The binder covers a mostly helical surface on a TIGR01244 family phosphatase from Hyphomicrobiales. One stretch of this surface is rich in acidic residues and adjoins a short loop, another carries arginine and histidine, and both contribute hydrophobic side chains.

Target sequence: MDIRQINDEYSVAAQITAEDVKEIKEMGFKSIVCHRPDGEAEGQPEFASVKAEAEKLGLEIRHVPFGAEGVSQDQINAFVDCLDEMPRPMLGYCRSGARSTKIYELTRHIRN

Starting minibinder, 80 residues: SEREREREEIESLLIAYGVDLYRARKRGASEGELDALRAEYAQKLSQLDPENLREVAQELADLNGGGEAADDARRFLAEQ

A model of the two together, with the target as the first chain:
């Protein structure tokens, strides 16, 4: 599992599985945000399967999905709620990590 | 480039505008408080190149179908 650290509080990854969540916890992450809509690819793990394992292990997790077309203000607001309310460090994931990186960069000036 | 840097600044400003309104509404801000936020952002927007502002506001509006910050920016430009 390849994780790319952006700063001390936020890292990104490509698609994870439920089996990856234990390692994510052991690395010290306190929360996870998925930016990938369900059903983008054959065999893609459902968000619900990752969510169930994260909650079992005591990690907070939310779904703020968006596609390649771009990020809406509603999706930005939902991600800002994650930044304001969820414990850090946080792991964002999508297909490749690119969407998780983009939404974090778009919110760079509103982070406290 | 200077143009590209200003366009990124405008994008960040409009996103911050939308988030500031969202956070304020979530905490129960009055219409007067929201109007004060809008006035602060209108002043910031007035300092930017009108054509760059128009282009970025349109791009953001296309994604949101008319997000409030982008709509306010377009309204501001139309009133100038």
């Amino acid at each position: 599992m390849d994780i790319r650290q952006i700063n001390d509080e936020y890292s990104v990854a490509a698609q994870i599985t439920a089996e990856d969540v234990k390692e994510i916890k052991e690395m010290g992450f306190k929360s996870i945000v998925c930016h990938r809509p369900d059903g983008e690819a054959e065999g893609q793990p459902e968000f619900a399967s990752v969510k169930a394992e994260a909650e079992k292990l005591g990690l907070e997790i939310r779904h703020v999905p968006f596609g390649a077309e771009g990020v809406s203000q509603d999706q930005i607001n939902a991600f800002v709620d994650c930044l304001d309310e969820m414990p850090r460090p946080m792991l964002g994931y999508c297909r490749s990590g690119a969407r998780s990186t983009k939404i974090y960069e778009l919110t760079r000036h509103i982070r406290n | 480039s200077e143009r590209e840097r200003e366009r990124e600044e405008i994008e960040s400003l409009l996103i911050a505008y939308g988030v500031d309104l969202y956070r304020a509404r979530k905490r129960g801000a009055s219409e007067g408080e929201l109007d004060a936020l809008r006035a602060e952002y209108a002043q910031k927007l007035s300092q930017l190149d009108p054509e760059n502002l128009r282009e970025v506001a349109q791009e953001l509006a296309d994604l949101n179908g008319g997000g409030e910050a982008a709509d306010d920016a377009r309204r501001f430009l139309a009133e100038q």

Binder helix 1 makes most of the initial contacts. Its E11, I15 and V19 lie against a hydrophobic patch formed by target I76, V80, L106 and I110, while its Y22, R23 and K26 meet target D81, D84 and E85. On helix 3, binder L63 and N64 touch the target loop. All structures and effects on binding described here are computed rather than measured.

The first variant changes A to Y at position 73, in binder helix 4, and predicted affinity increases. Alanine has no stable partner, whereas the longer tyrosine hydrogen-bonds to target Q73. Binder E9 also engages target R108 and H109, so the benefit may extend beyond the substituted site. This variant becomes the baseline.

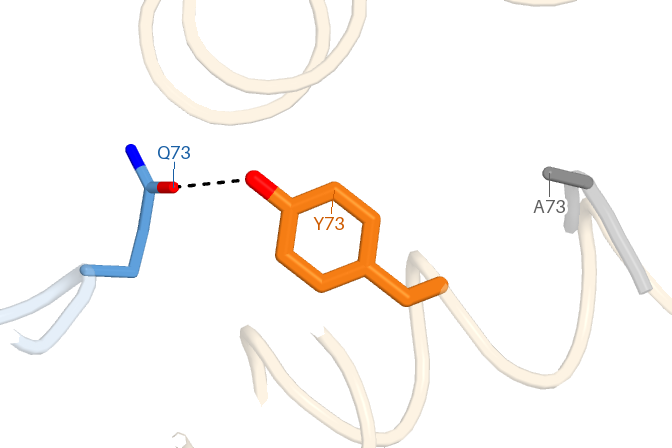
A to Y at position 73 near target Q73, with the old binder overlaid on the new pose, the old side chain gray, the new orange and target residues blue. Dashes in these pictures mark polar contacts in a single prediction; the text follows the consensus of the predictions, so the two can differ.

With E to R at position 11 and N to H at position 64, predicted affinity decreases. Arginine loses the glutamate's packing against target L106, while histidine preserves the hydrogen bond to the backbone of target Q73. Position 11 seems the likelier cause, although neither substitution is tested alone. The baseline stays.

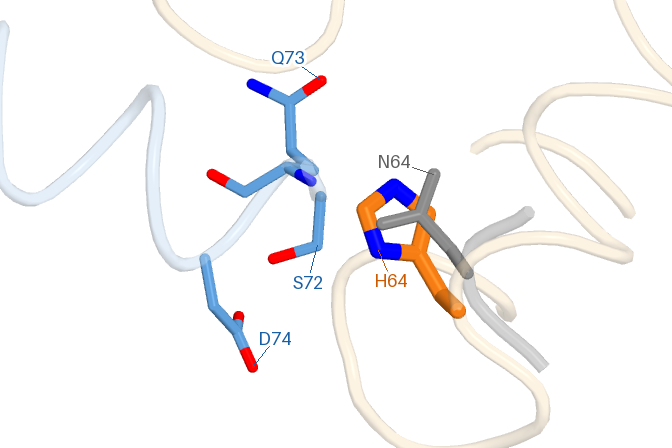
N to H at position 64, with target S72, Q73 and D74.

Combining S to R at position 12 with K to M at position 26 decreases predicted affinity. The serine's hydrogen bond to the backbone of target L106 disappears, as do the lysine's salt bridges to target D81 and E85, which neutral methionine cannot form. Neither new residue finds a lasting partner, and either loss could matter.

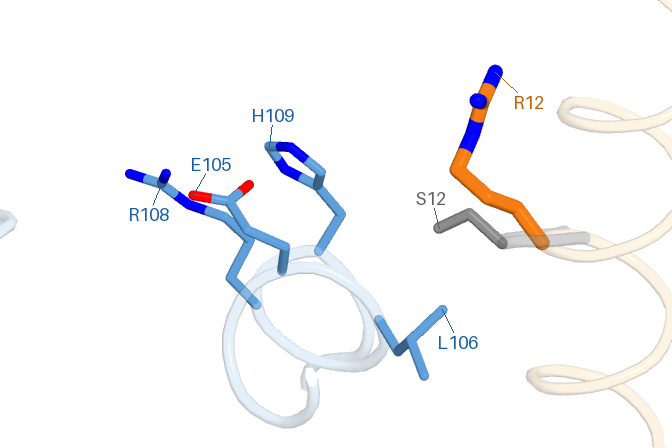
S to R at position 12, with target E105, L106, R108 and H109.

Next come S to T at position 12 and I to W at position 15. Predicted affinity decreases sharply. Threonine rests against target H109 instead of bonding to the L106 backbone. Tryptophan retains target I76 and L106 and also reaches V71, S72 and Q73. Broader contact need not mean a better fit: the large ring may crowd the site, though the contacts do not establish this.

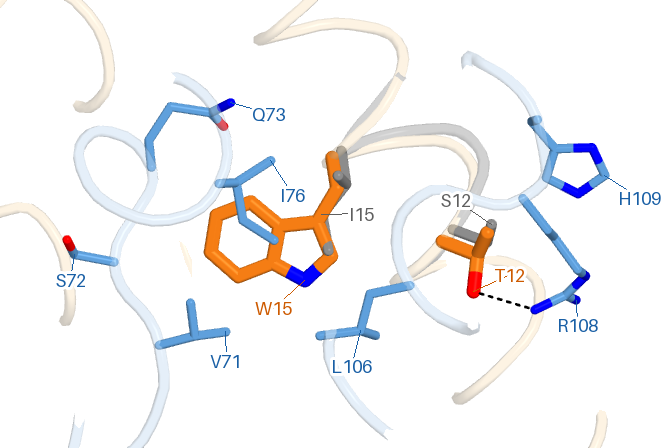
I to W at position 15 and S to T at position 12, with target residues including I76, L106 and H109.

Changing L to F at position 48 leaves predicted affinity about the same. Neither side chain engages the target from this binder loop, and leucine is kept.

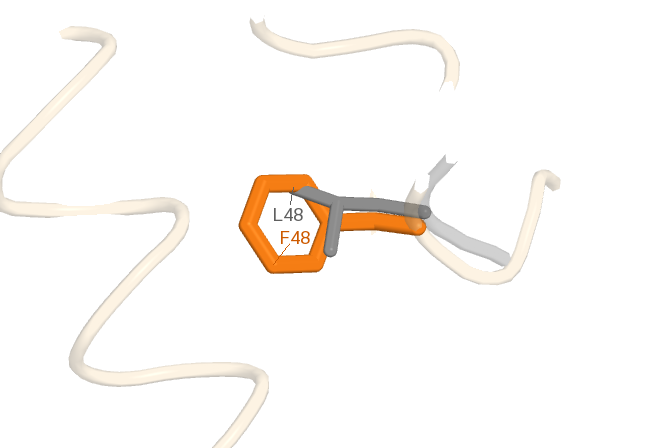
L to F at position 48, with no target residue near enough to draw.

For E to R at position 9, predicted affinity decreases. Glutamate forms a salt bridge with target R108 and a hydrogen bond with H109, and arginine keeps neither. Placing a positive charge near R108 plausibly turns attraction into repulsion.

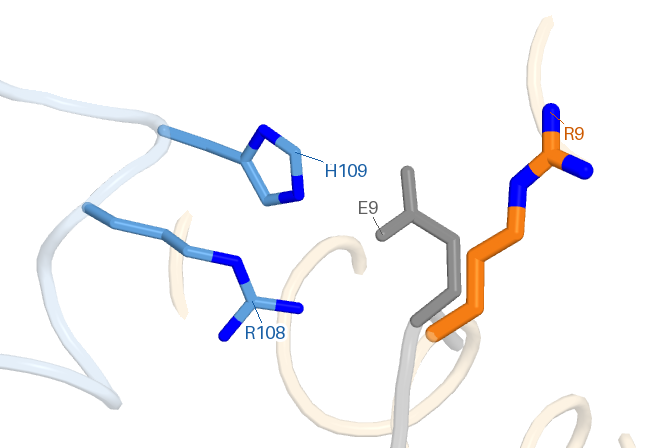
E to R at position 9, with target R108 and H109.

L to S at position 13, together with A to G at position 69, decreases predicted affinity. Serine gives up the leucine's contact with target H109, and glycine only grazes target Q73, against which alanine packs. Both residues are also poorer helix formers, so lost packing and looser helices are both possible causes.

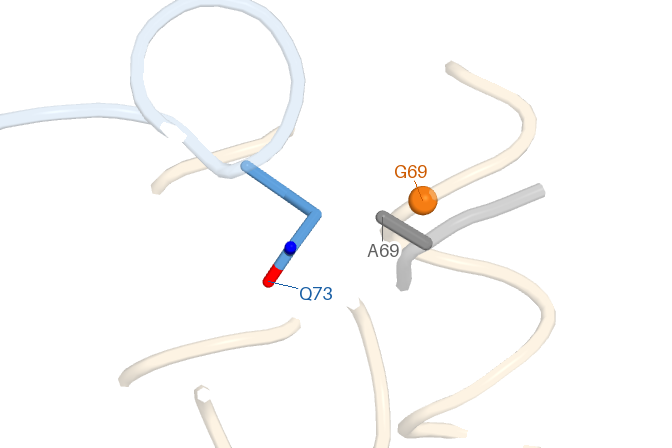
A to G at position 69, with target Q73.

After E to S at position 8 and V to L at position 19, predicted affinity is essentially unchanged. Serine drops a marginal contact with target R108. Leucine keeps target V80 and I110 and adds I76, N77 and H109, but binder E9 and E11 lose their partners, perhaps offsetting any gain. Neither substitution is retained.

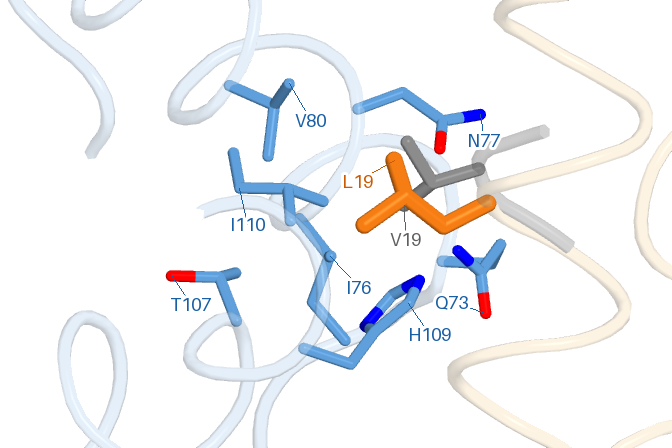
V to L at position 19, with target residues including I76, V80 and I110.

A variant carrying L to V at position 13 and Y to F at position 22 shows a large decrease in predicted affinity. Valine still touches target H109. Phenylalanine stays against target N77 but, lacking the hydroxyl, cannot hydrogen-bond to D81, and it no longer packs there either. Binder K26 also loses target E85, suggesting a disturbance along the acidic stretch.

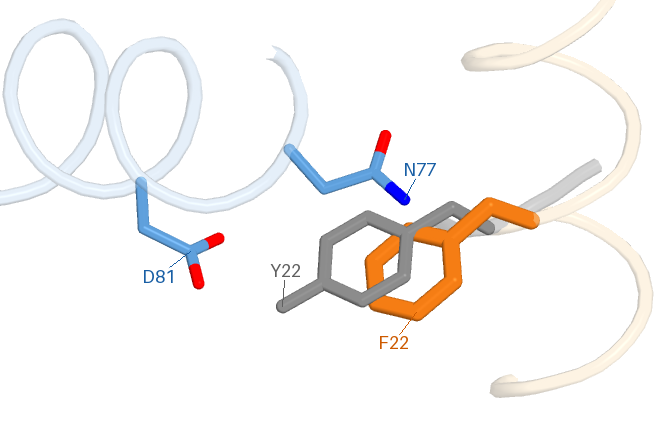
Y to F at position 22, with target N77 and D81.

When Y to L at position 22 accompanies R to N at position 23, predicted affinity decreases steeply. In the baseline, tyrosine bonds to target D81, and arginine to target D84 and the I110 backbone. Shorter, neutral side chains seem ill suited to these roles, but the variant cannot be placed reliably on the target, so its contacts are unknown.

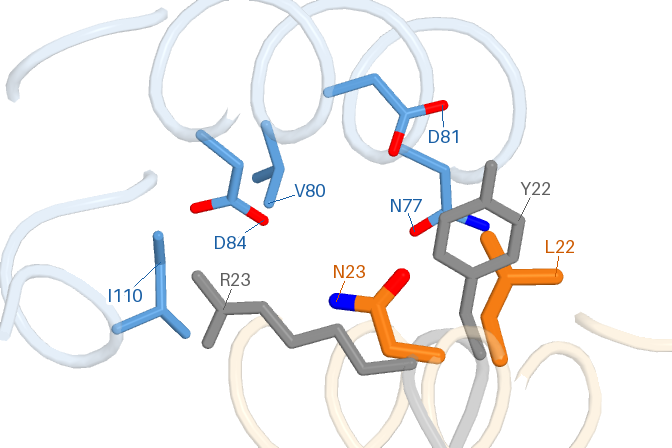
Y to L at position 22 and R to N at position 23, overlaid on the baseline pose near target D81, D84 and I110.

On its own, A to H at position 69 decreases predicted affinity. Histidine keeps the packing with target Q73 and adds a hydrogen bond to D74. Elsewhere, binder S12, R23 and K26 lose polar contacts with target L106, I110 and E85, respectively. Accommodating a larger residue on helix 4 may unsettle helix 1.

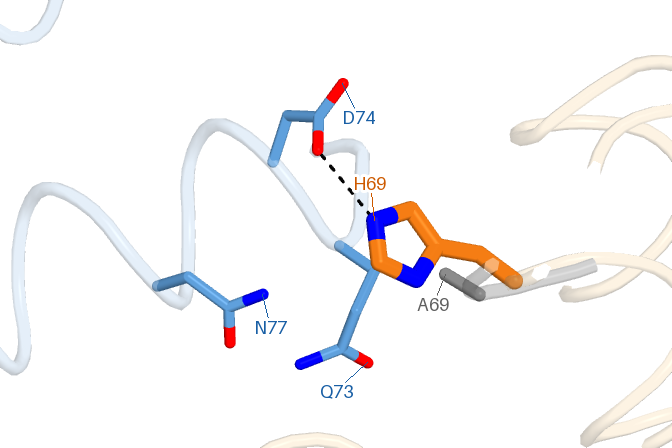
A to H at position 69, with target Q73, D74 and N77.

Pairing Y to N at position 22 with N to Y at position 64 greatly decreases predicted affinity. Binder N22 touches target N77 but no longer D81, while Y64 trades the backbone hydrogen bond with target Q73 for packing against S72. Both are polar, yet their shapes apparently do not suit the original partners.

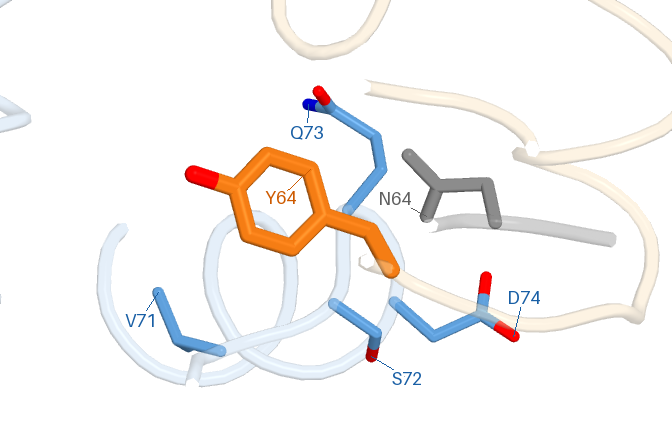
N to Y at position 64, with target V71, S72, Q73 and D74.

With A to I at position 16 and L to A at position 63, predicted affinity holds roughly steady. Isoleucine firms up light contacts with target H109 and I110, while alanine loses the leucine's faint touch on target E69 and V71. Binder E9 and E11 also disengage, so gains and losses may cancel. The baseline stands.

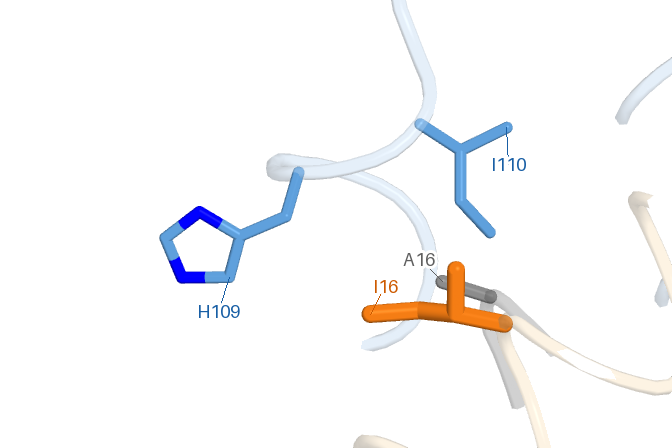
A to I at position 16, with target H109 and I110.

Now take L to I at position 13 and Y to L at position 22. Predicted affinity decreases sharply. Isoleucine preserves the contact with target H109, but leucine keeps only target N77, and binder K26 loses its salt bridge to D81. Leaving D81 without these partners is the likely cost.

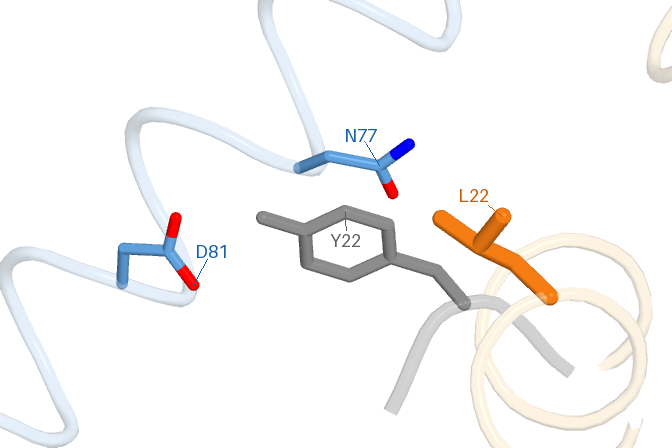
Y to L at position 22, with target N77 and D81.

E to F at position 9, combined with Y to L at position 22, brings a large decrease in predicted affinity. Phenylalanine lies against target H109 but cannot replace the salt bridge with R108. Binder positions 22 and 26 again lose target D81, and nonpolar packing appears unable to compensate.

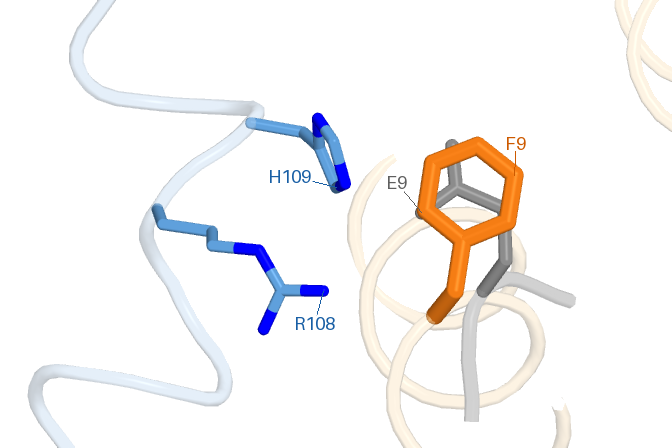
E to F at position 9, with target R108 and H109.

The substitutions E to Q at position 11 and L to N at position 63 make little difference to predicted affinity. Glutamine packs against target L106 as glutamate does, suggesting that this contact needs no negative charge. Asparagine gives up only glancing contacts with the target loop. Neither is carried forward.

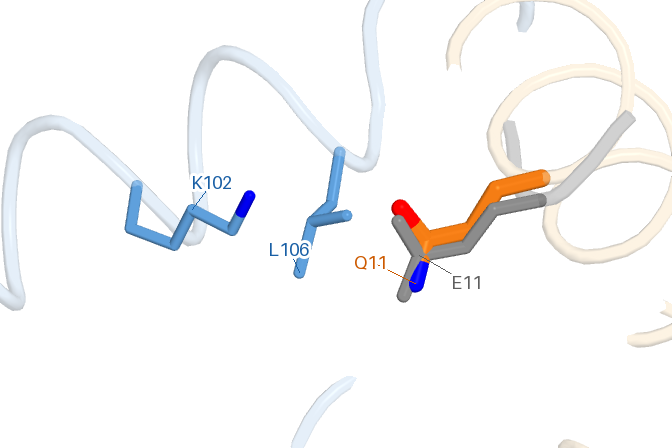
E to Q at position 11, with target K102 and L106.

Given Y to S at position 22 and N to S at position 64, predicted affinity decreases greatly. The serines seem too short to keep the hydrogen bonds to target D81 and Q73: the first merely brushes N77, the second S72 and Q73. Binder K26 loses its salt bridges as well.

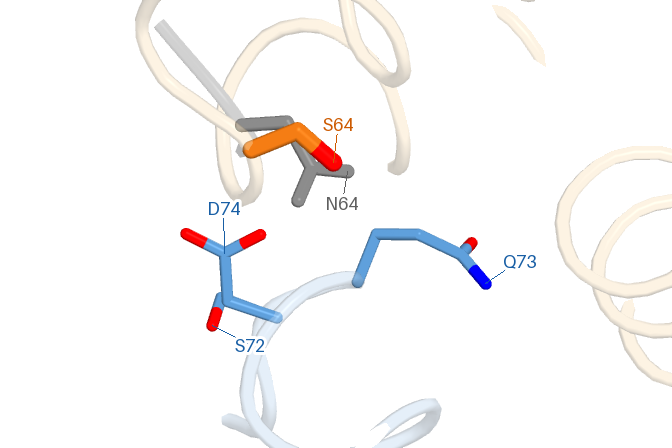
N to S at position 64, with target S72, Q73 and D74.

With D to S at position 20 and G to S at position 66, predicted affinity increases. These sites, in binder helix 1 and a loop, make no persistent target contact before or after. Binder A16 settles against target H109, but the contacts offer no clear explanation. Both serines enter the baseline.

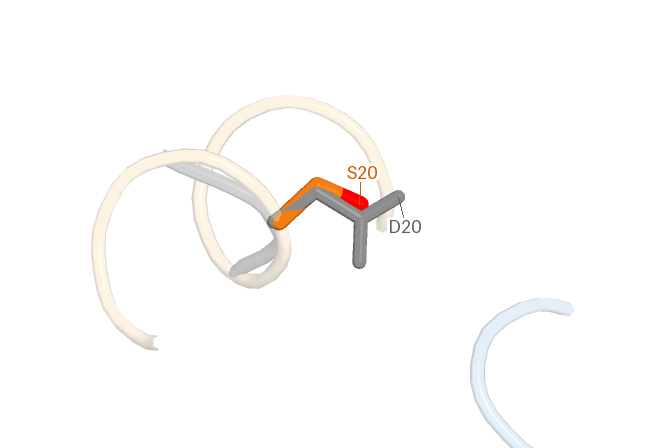
D to S at position 20, with no target residue near enough to draw.

Combining V to A at position 19 with L to F at position 63 increases predicted affinity. Alanine keeps target I110 and releases V80, which binder R23 now covers. Where leucine only skims target V71, the phenylalanine ring lies along E69, G70, V71 and S72. This fuller cover of the loop may explain the gain, although the two effects are not separated. Both substitutions are kept.

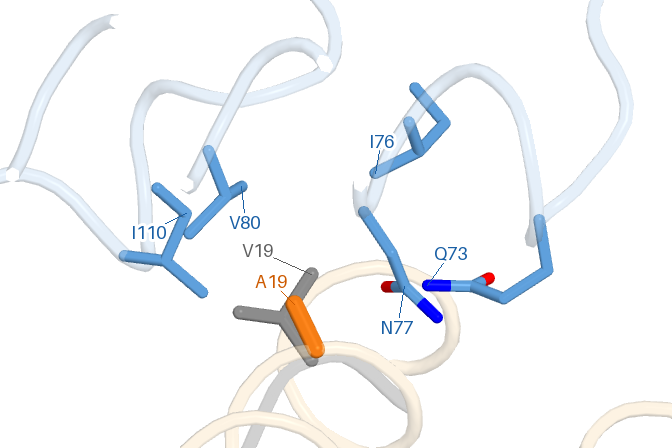
V to A at position 19, with target residues including V80 and I110.

This last variant is the best overall, with predicted affinity far above that of the start. It carries A to Y at position 73, D to S at 20, G to S at 66, V to A at 19 and L to F at 63.

Final sequence: SEREREREEIESLLIAYGASLYRARKRGASEGELDALRAEYAQKLSQLDPENLREVAQELADFNGSGEAADDYRRFLAEQ

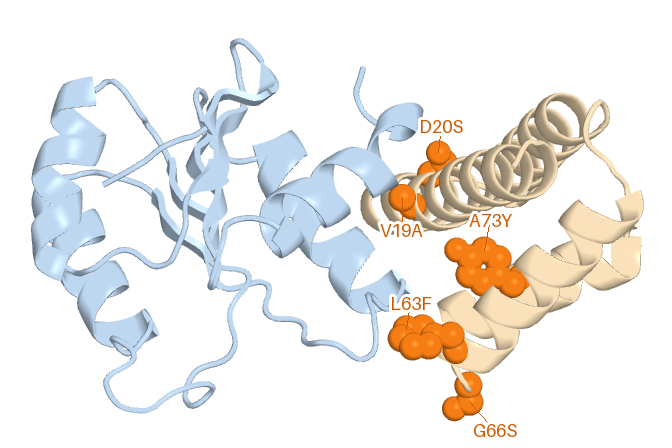
The final complex, with the target pale blue, the binder pale orange and side chains that differ from the start as orange spheres.

The predictions favor a binder whose helix 1 complements the target's charges: E9 toward target R108 and H109, and Y22, R23 and K26 toward target D81, D84 and E85. Tyrosine at 22 appears especially important, since every variant replacing it fares far worse, although each also carries a second substitution. Between these polar ends, the favored design uses a small S12 and modest nonpolar side chains at 13, 15, 16 and 19. It covers the target loop with aromatic F63 and surrounds target Q73 with hydrogen-bonding N64 and Y73 and a small A69.

The predictions argue against arginine at binder position 9, histidine at 69 and any loss of the tyrosine's hydrogen bond to target D81. Less certainly, because the evidence comes from paired substitutions, they also disfavor arginine at 11 or 12, tryptophan at 15 and removal of the positive charge at 23 or 26.